Interviewer: We start with a nanobody of 126 residues, and its target is a tail completion protein, or possibly one domain of it.

The target sequence is: MSDPTPIYSIRTITEQSLLAWFTTNAEWLPGVAIHAGQTDETRTVPMIILHAESARAARDLGAKPLGNFELTVKIYIYSSADDSTLEEHRQRVEVVQAIMEDDAGVKAAWTEGELYSIWIESDDEGVADRRYGNVLSYTLVAVYPPA

The starting nanobody is: QVQLQESGGGLVMTGGSLRLSCAVSGRTRSVYVVAWFRQAPGKEREFVSGMKLVVDTTYSADSVKDRFTISRDKTKNTVYLQMNSLKPEDTAVYYCAASTKPRTRKTMGEISGYYWGQGTQVTVSS

In silico complex, binder last:
């Protein structure tokens, strides 16, 4: 018998759903590698890393949990400073934001359970190790499939 | 926020050609897709041809892909629809549409979420 199917966490479901969504939109990001979860920094740029950093049960103050999770999702976007200008890198960042801002599209791409909402918290830019990098921080609200 | 102005419509004989223009203004840097749609009397608005501006790729409906070509002039913020070998069934109001969100090939033809121009009449007589 094959190995048992892994139990997916809400963070894994989120990363897999976002990976599916970005794969559908890959024509907007030519030559960009797209990864789910934190990866080895030695990977080839330009790249995007889709990381569900944390998940917290969402609930009303003083009430039982509603079954929803509030997730912090970090999207890391790296370009080589040798092969891209800062302007070209920033265009990739803008395209990534635009892909995430298609609420209907990203919700339809959710693989298990349901995505309720997405909003951006921050966009932080830096240069290190001959790379331009941005980290987009999002808050997502999602839920497991019904029992 | 984004405004669109179509021009170039008119009356043409079967087999003739027209070139439609769509001038895009306002927050043009935010525009990811420009598409042409058409609507004949008594019919629903249908997709004709579209362009992904960041990556300069184009798509056309099967009924027109051999005859119509979408293009743009980056310096003038203008998108064109060259229509050749026109047929009476091409008679319609042609609309320019712009999206501030990326679209897939499947969603490019969906009406919701576009900014719309006023339309320009194309009439193809026999």
């Amino acid at each position: 018998m094959s190995d048992p199917t892994p139990i997916y966490s809400i963070r894994t479901i989120t990363e897999q759903s976002l990976l599916a969504w970005f794969t559908t939109n890959a024509e907007w990001l030519p030559g960009v590698a797209i990864h789910a979860g934190q990866t080895d920094e030695t990977r080839t740029v330009p790249m995007i890393i889709l990381h569900a950093e944390s998940a917290r049960a969402a609930r009303d103050l003083g009430a039982k949990p509603l079954g929803n999770f509030e997730l912090t999702v970090k999207i890391y976007i790296y370009s080589s400073a040798d092969d891209s200008t800062l302007e070209e890198h920033r265009q990739r960042v803008e395209v990534v934001q635009a892909i995430m801002e298609d609420d209907a599209g990203v919700k339809a791409a959710w693989t298990e359970g349901e995505l309720y909402s997405i909003w951006i918290e921050s966009d932080d830019e830096g240069v290190a190790d001959r790379r331009y990098g941005n980290v987009l921080s999002y808050t997502l609200v999602a839920v497991y499939p019904p029992a | 926020q984004v405004q669109l102005q179509e021009s170039g419509g008119g009356l043409v004989m079967t087999g003739g050609s027209l070139r439609l223009s769509c001038a895009v203004s306002g927050r043009t840097r935010s525009v990811y897709v420009v598409a042409w749609f058409r609507q004949a009397p008594g019919k629903e608005r249908e997709f004709v041809s579209g362009m992904k501006l960041v990556v300069d790729t184009t798509y056309s409906a099967d009924s027109v892909k051999d005859r119509f070509t979408i293009s743009r002039d980056k310096t003038k913020n203008t998108v064109y629809l060259q229509m050749n070998s026109l047929k009476p069934e091409d008679t319609a109001v042609y609309y320019c549409a712009a999206s501030t969100k990326p679209r897939t090939r499947k969603t490019m033809g969906e009406i919701s979420g576009y900014y719309w121009g006023q339309g320009t009449q194309v009439t193809v007589s026999s």

How does it sit?

Designer: Counting sequentially along each chain, all three CDR loops gather around the target's W28, on a mostly helical patch. The binder's Y32, V33, K52, V54, V55 and P102 lie against that tryptophan, and R103 makes a backbone hydrogen bond to it. At the edges, the binder's R29 and K52 form salt bridges with the target's E94 and E27, respectively. The structures and outcomes here are all computed predictions about the interface, not measurements.

Interviewer: The first step changes CDR3: P to L at position 102 and T to N at 104. The proline rests on the target's W28 and A98, the threonine on T24. What happens?

Designer: Predicted binding is improved, and this becomes the template, the design that later mutations build on. L102 also reaches the target's I99, while N104 hydrogen bonds to W28 and the backbone of T24. Leucine plausibly fills the hydrophobic patch better, though the two mutations aren't separated here.

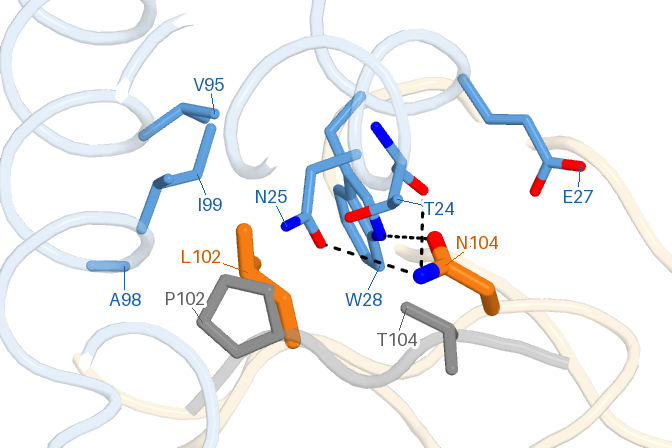
Binder mutations P to L at 102 and T to N at 104 near target T24, W28, A98 and I99, with old side chains gray, new ones orange and target residues blue. Dashes in these pictures mark polar contacts in a single prediction; some don't hold up in repeat predictions, and the text doesn't count them.

Interviewer: What about K to M at position 52 in CDR2? The lysine pairs with the target's E27 and leans on W28.

Designer: It is predicted to stabilize the complex, so M52 joins the template. The salt bridge goes, but methionine lies against both residues. Burying an uncharged chain beside the tryptophan probably costs less than burying a charge.

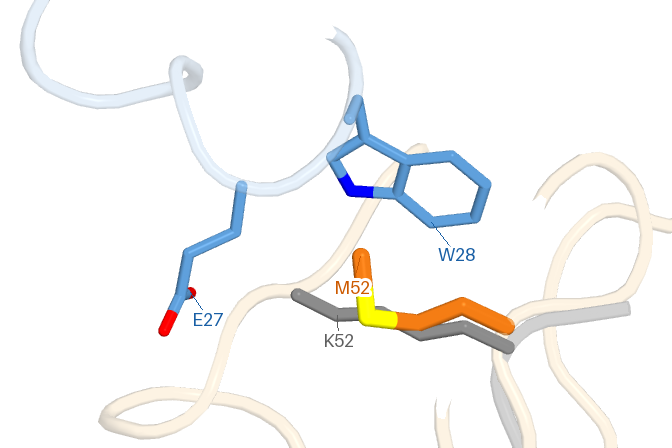
K to M at binder position 52, with target E27 and W28.

Interviewer: And V to F at position 54 in CDR2, where valine touches the target's W28 and V95?

Designer: Predicted binding is essentially unchanged, and valine stays. The ring settles against E94 instead, apparently trading one contact surface for another of similar worth.

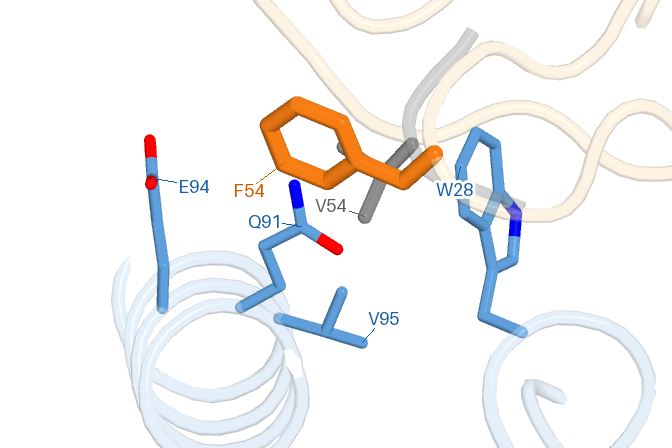
V to F at binder position 54, with target W28, Q91, E94 and V95.

Interviewer: In CDR1, Y32 covers the target's W28 and A98. How does Y to N at position 32 fare?

Designer: It is expected to hurt. Asparagine only grazes W28, and is likely too small and polar to replace a ring on that nonpolar surface.

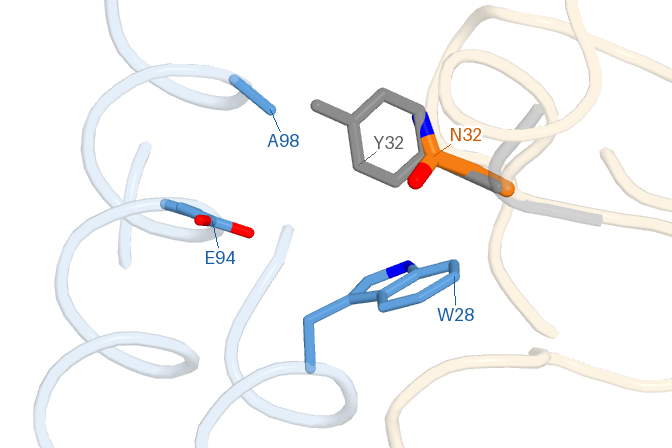
Y to N at binder position 32, with target W28, E94 and A98.

Interviewer: Take Y to H at position 32 together with M to L at 52. Both old residues touch the target's W28, with the tyrosine also on A98 and the methionine on E27.

Designer: Predicted binding is sharply reduced, with no reliable placement for the nanobody. A more polar ring or a branched chain could each disturb the fit around W28, but the blame can't be divided.

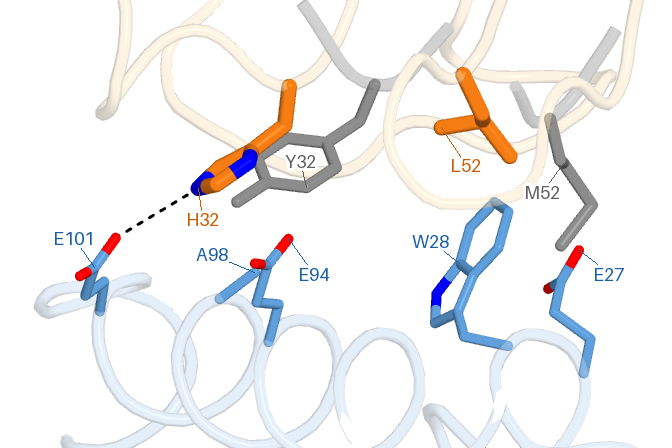
Y to H at binder position 32 and M to L at 52, with target E27, W28, E94 and A98.

Interviewer: What if N goes back to T at position 104? The asparagine hydrogen bonds to the backbone of the target's T24.

Designer: That is predicted to make little difference, and N104 stays. Threonine merely brushes T24, N25 and E27. The hydrogen bond seems dispensable, which points to L102 as the main source of the first step's gain.

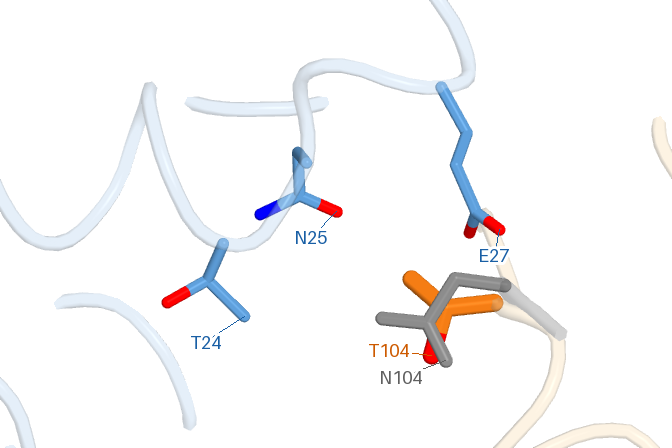
N to T at binder position 104, with target T24, N25 and E27.

Interviewer: Next come Y to F at position 32 and R to T at 105 in CDR3. The tyrosine lies on the target's W28 and A98, and the arginine makes a backbone hydrogen bond to E27.

Designer: The pair is expected to help, and both enter the template. F32 keeps the tyrosine's contacts. T105 keeps the backbone bond, adds a hydrogen bond to E27 and nestles against it, while the binder's Y59 loses its own bond to E27. A short hydroxyl side chain may suit that glutamate, and a plain ring the nonpolar patch, but neither gets sole credit.

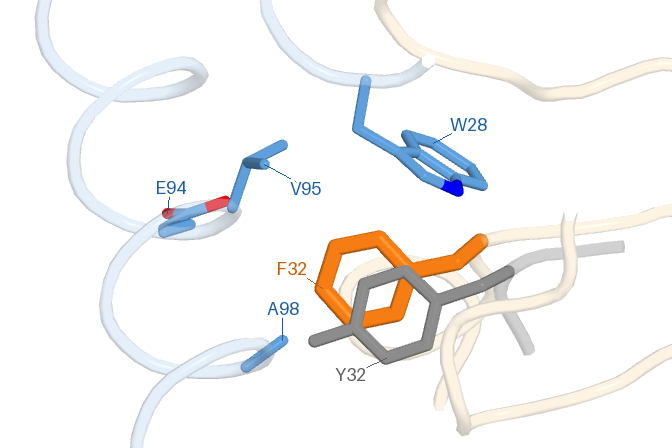
Y to F at binder position 32, with target W28, E94, V95 and A98.

Interviewer: What about L to R at position 53 in CDR2, with R to S at 103 in CDR3? The leucine skims the target's W28, and the arginine has a backbone hydrogen bond to it.

Designer: Together they are predicted to destabilize the complex severely, and no dependable binding position emerges. Either might unsettle its loop, but the contacts don't explain it.

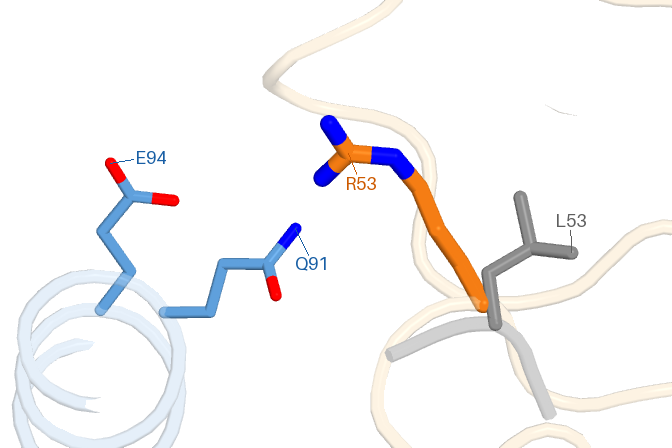
L to R at binder position 53, laid onto the earlier design's pose, with target Q91 and E94.

Interviewer: And F to H at position 32 with N to G at 104? The phenylalanine covers the target's W28 and A98, while the asparagine now only brushes T24, E27 and W28.

Designer: Predicted binding is reduced. H32 makes faint contact with W28 and A98, G104 with E27 and W28, and the binder's V55 leaves the target's P30. I suspect histidine's polarity, though glycine could also loosen CDR3.

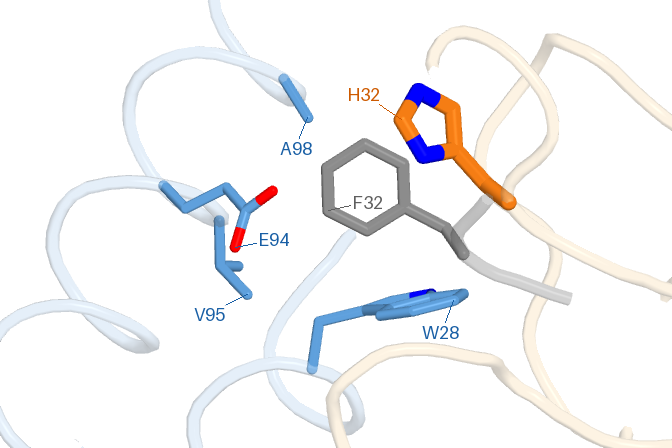
F to H at binder position 32, with target W28, E94, V95 and A98.

Interviewer: T57 in the binder's CDR2 has no lasting contact with the target. What does T to D at position 57 do?

Designer: It is expected to hurt badly, leaving the nanobody's placement uncertain. The new negative charge may repel the target's E27, though no contact confirms that.

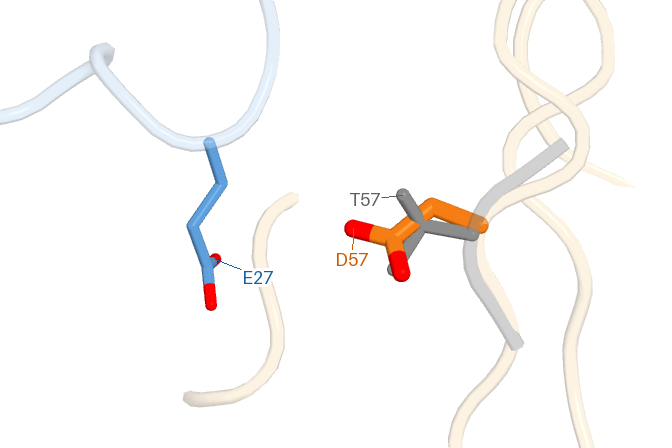
T to D at binder position 57, laid onto the earlier design's pose, with target E27.

Interviewer: How about F to I at position 32, replacing the ring on the target's W28 and A98?

Designer: Predicted binding is greatly reduced. Isoleucine hardly reaches W28, and the binder's V55 loses the target's P30. Hydrophobicity alone seems insufficient here without a broad, flat ring.

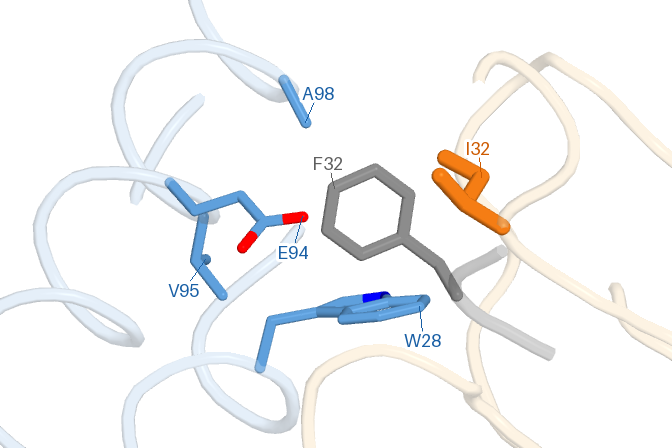
F to I at binder position 32, with target W28, E94, V95 and A98.

Interviewer: V to F at position 54 comes up again, on the current template, where the valine touches the target's V95.

Designer: This time it is predicted to stabilize the complex, and F54 is carried forward. The ring lies along Q91 and E94, presumably against their nonpolar stems. The template has since gained F32 and T105, and valine no longer has a W28 contact to give up, which may explain the different result.

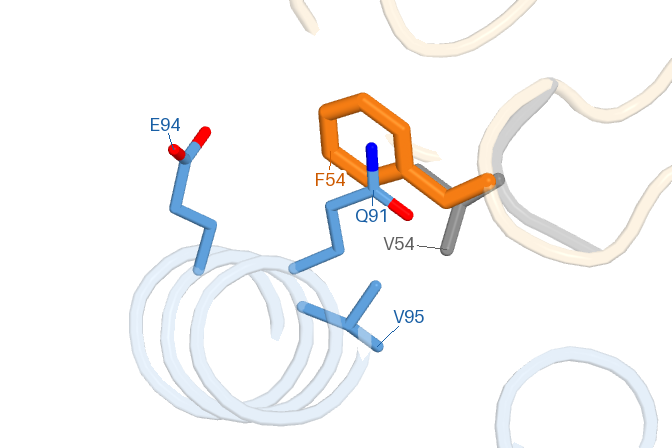
V to F at binder position 54, with target Q91, E94 and V95.

Interviewer: What about L to I at position 102? The leucine sits among the target's W28, A98 and I99.

Designer: That is expected to hurt. Isoleucine touches the same residues, and the binder's F54 even gains the target's V95, so the contacts don't account for it. Branching nearer the backbone may fit less well.

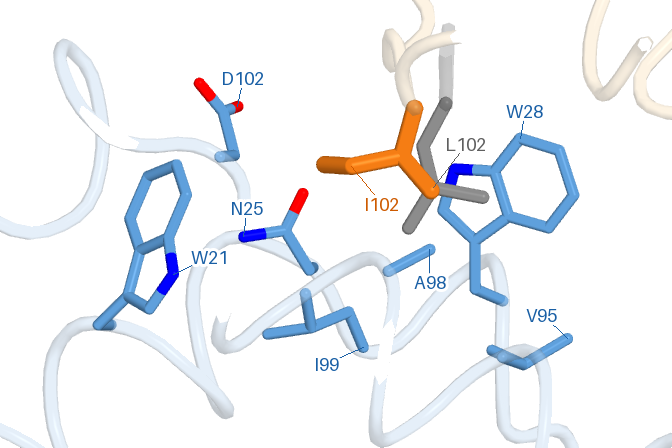
L to I at binder position 102, with target residues including W28, V95, A98 and I99.

Interviewer: And L to W at position 102, in that same spot by the target's W28, A98 and I99?

Designer: The complex is predicted to be strongly destabilized, with no trustworthy arrangement of the chains. Tryptophan is probably too bulky for the space.

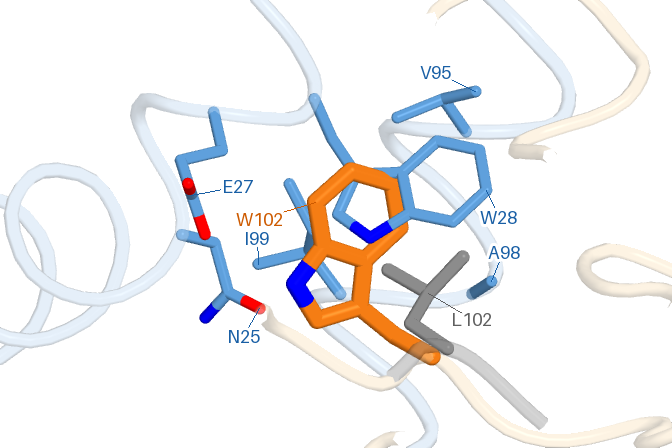
L to W at binder position 102, laid onto the earlier design's pose, with target residues including W28, A98 and I99.

Interviewer: Consider F to Y at position 54 with L to T at 102. The ring lies along the target's Q91 and E94, and the leucine meets W28, A98 and I99.

Designer: Predicted binding is much reduced, and the nanobody has no convincing placement. Threonine is small, polar and branched like isoleucine, so it is a likely culprit, but tyrosine's hydroxyl may contribute.

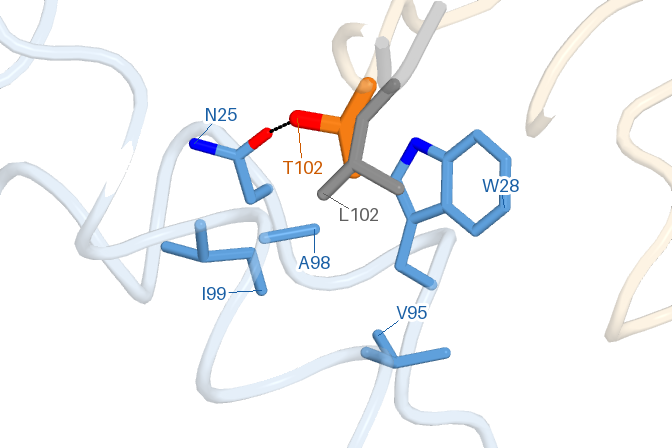
L to T at binder position 102, with target residues including W28, A98 and I99.

Interviewer: What does F to L at position 54 do, given the ring's contact with the target's Q91 and E94?

Designer: It is predicted to destabilize the complex. Leucine touches E94 and V95 but misses Q91, probably covering the helix less well.

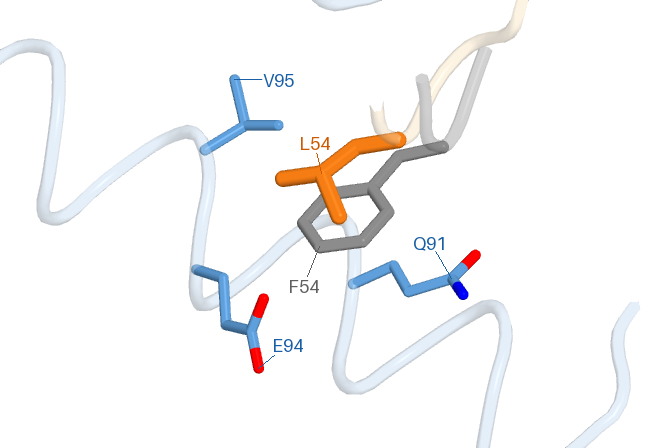
F to L at binder position 54, with target Q91, E94 and V95.

Interviewer: And F to N at position 54, replacing that same ring on the target's Q91 and E94?

Designer: That is expected to hurt a great deal. Asparagine touches only V95. As it fares worse than leucine, nonpolar surface seems to matter alongside size.

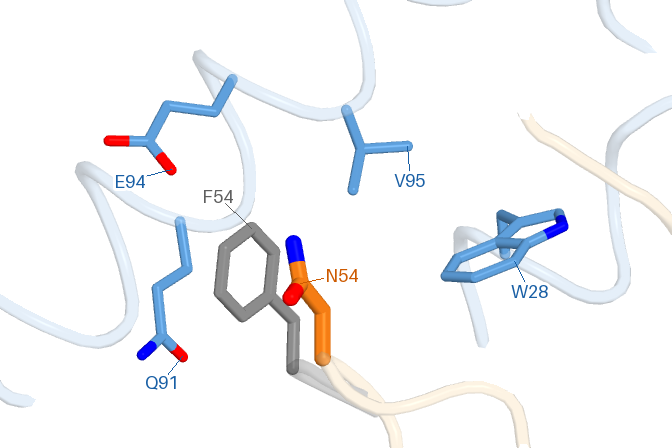
F to N at binder position 54, with target W28, Q91, E94 and V95.

Interviewer: What about R to Y at position 103, where the backbone hydrogen bonds to the target's W28?

Designer: Predicted binding is reduced. The bond survives, and the binder's L102 gains a backbone bond to W28 too, so the contacts leave the loss unexplained. Arginine's charge might suit this acidic target.

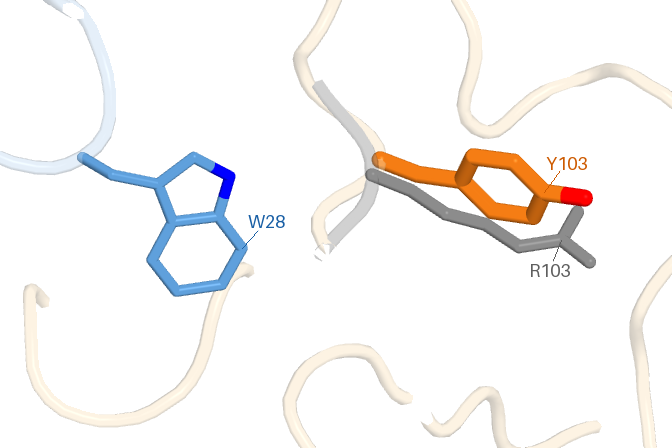
R to Y at binder position 103, with target W28.

Interviewer: Which design comes out best overall?

Designer: The template carrying F32, M52, F54, L102, N104 and T105, whose predicted binding is greatly improved over the start, with a confidently modelled interface.

Its sequence is: QVQLQESGGGLVMTGGSLRLSCAVSGRTRSVFVVAWFRQAPGKEREFVSGMMLFVDTTYSADSVKDRFTISRDKTKNTVYLQMNSLKPEDTAVYYCAASTKLRNTKTMGEISGYYWGQGTQVTVSS

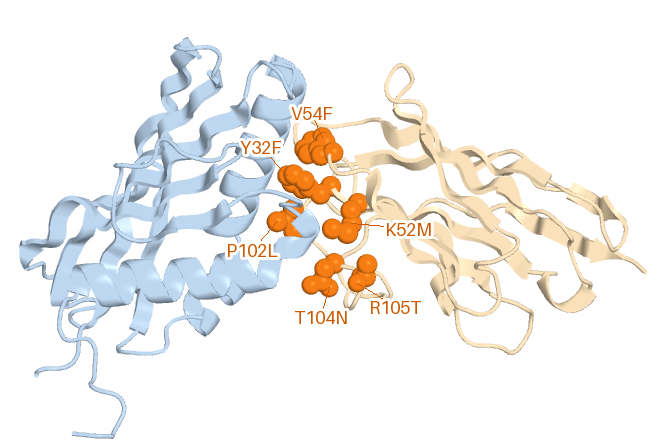
The whole final complex, with the target pale blue, the binder pale orange and side chains that differ from the start as orange spheres.

Interviewer: So what does this target want from a binder?

Designer: The predictions favor a nonpolar collar around the target's W28, formed by the binder's F32, V33, M52, V55 and L102. They prefer a large aromatic ring at 32, methionine over lysine at 52, and leucine at 102 to reach the target's A98 and I99. Phenylalanine at 54 covers the target's Q91 and E94, paying off once F32 and T105 are present. Hydrogen bonds complete the interface, from the binder's S30 to E94, T105 to E27, and R103 through the backbone to W28. Position 104 accepts asparagine or threonine.

They disfavor small polar residues at 32 or 54, isoleucine at 32 or 102, tryptophan at 102, tyrosine at 103 and aspartate at 57. Near W28, the shape of a side chain appears to matter as much as its hydrophobicity.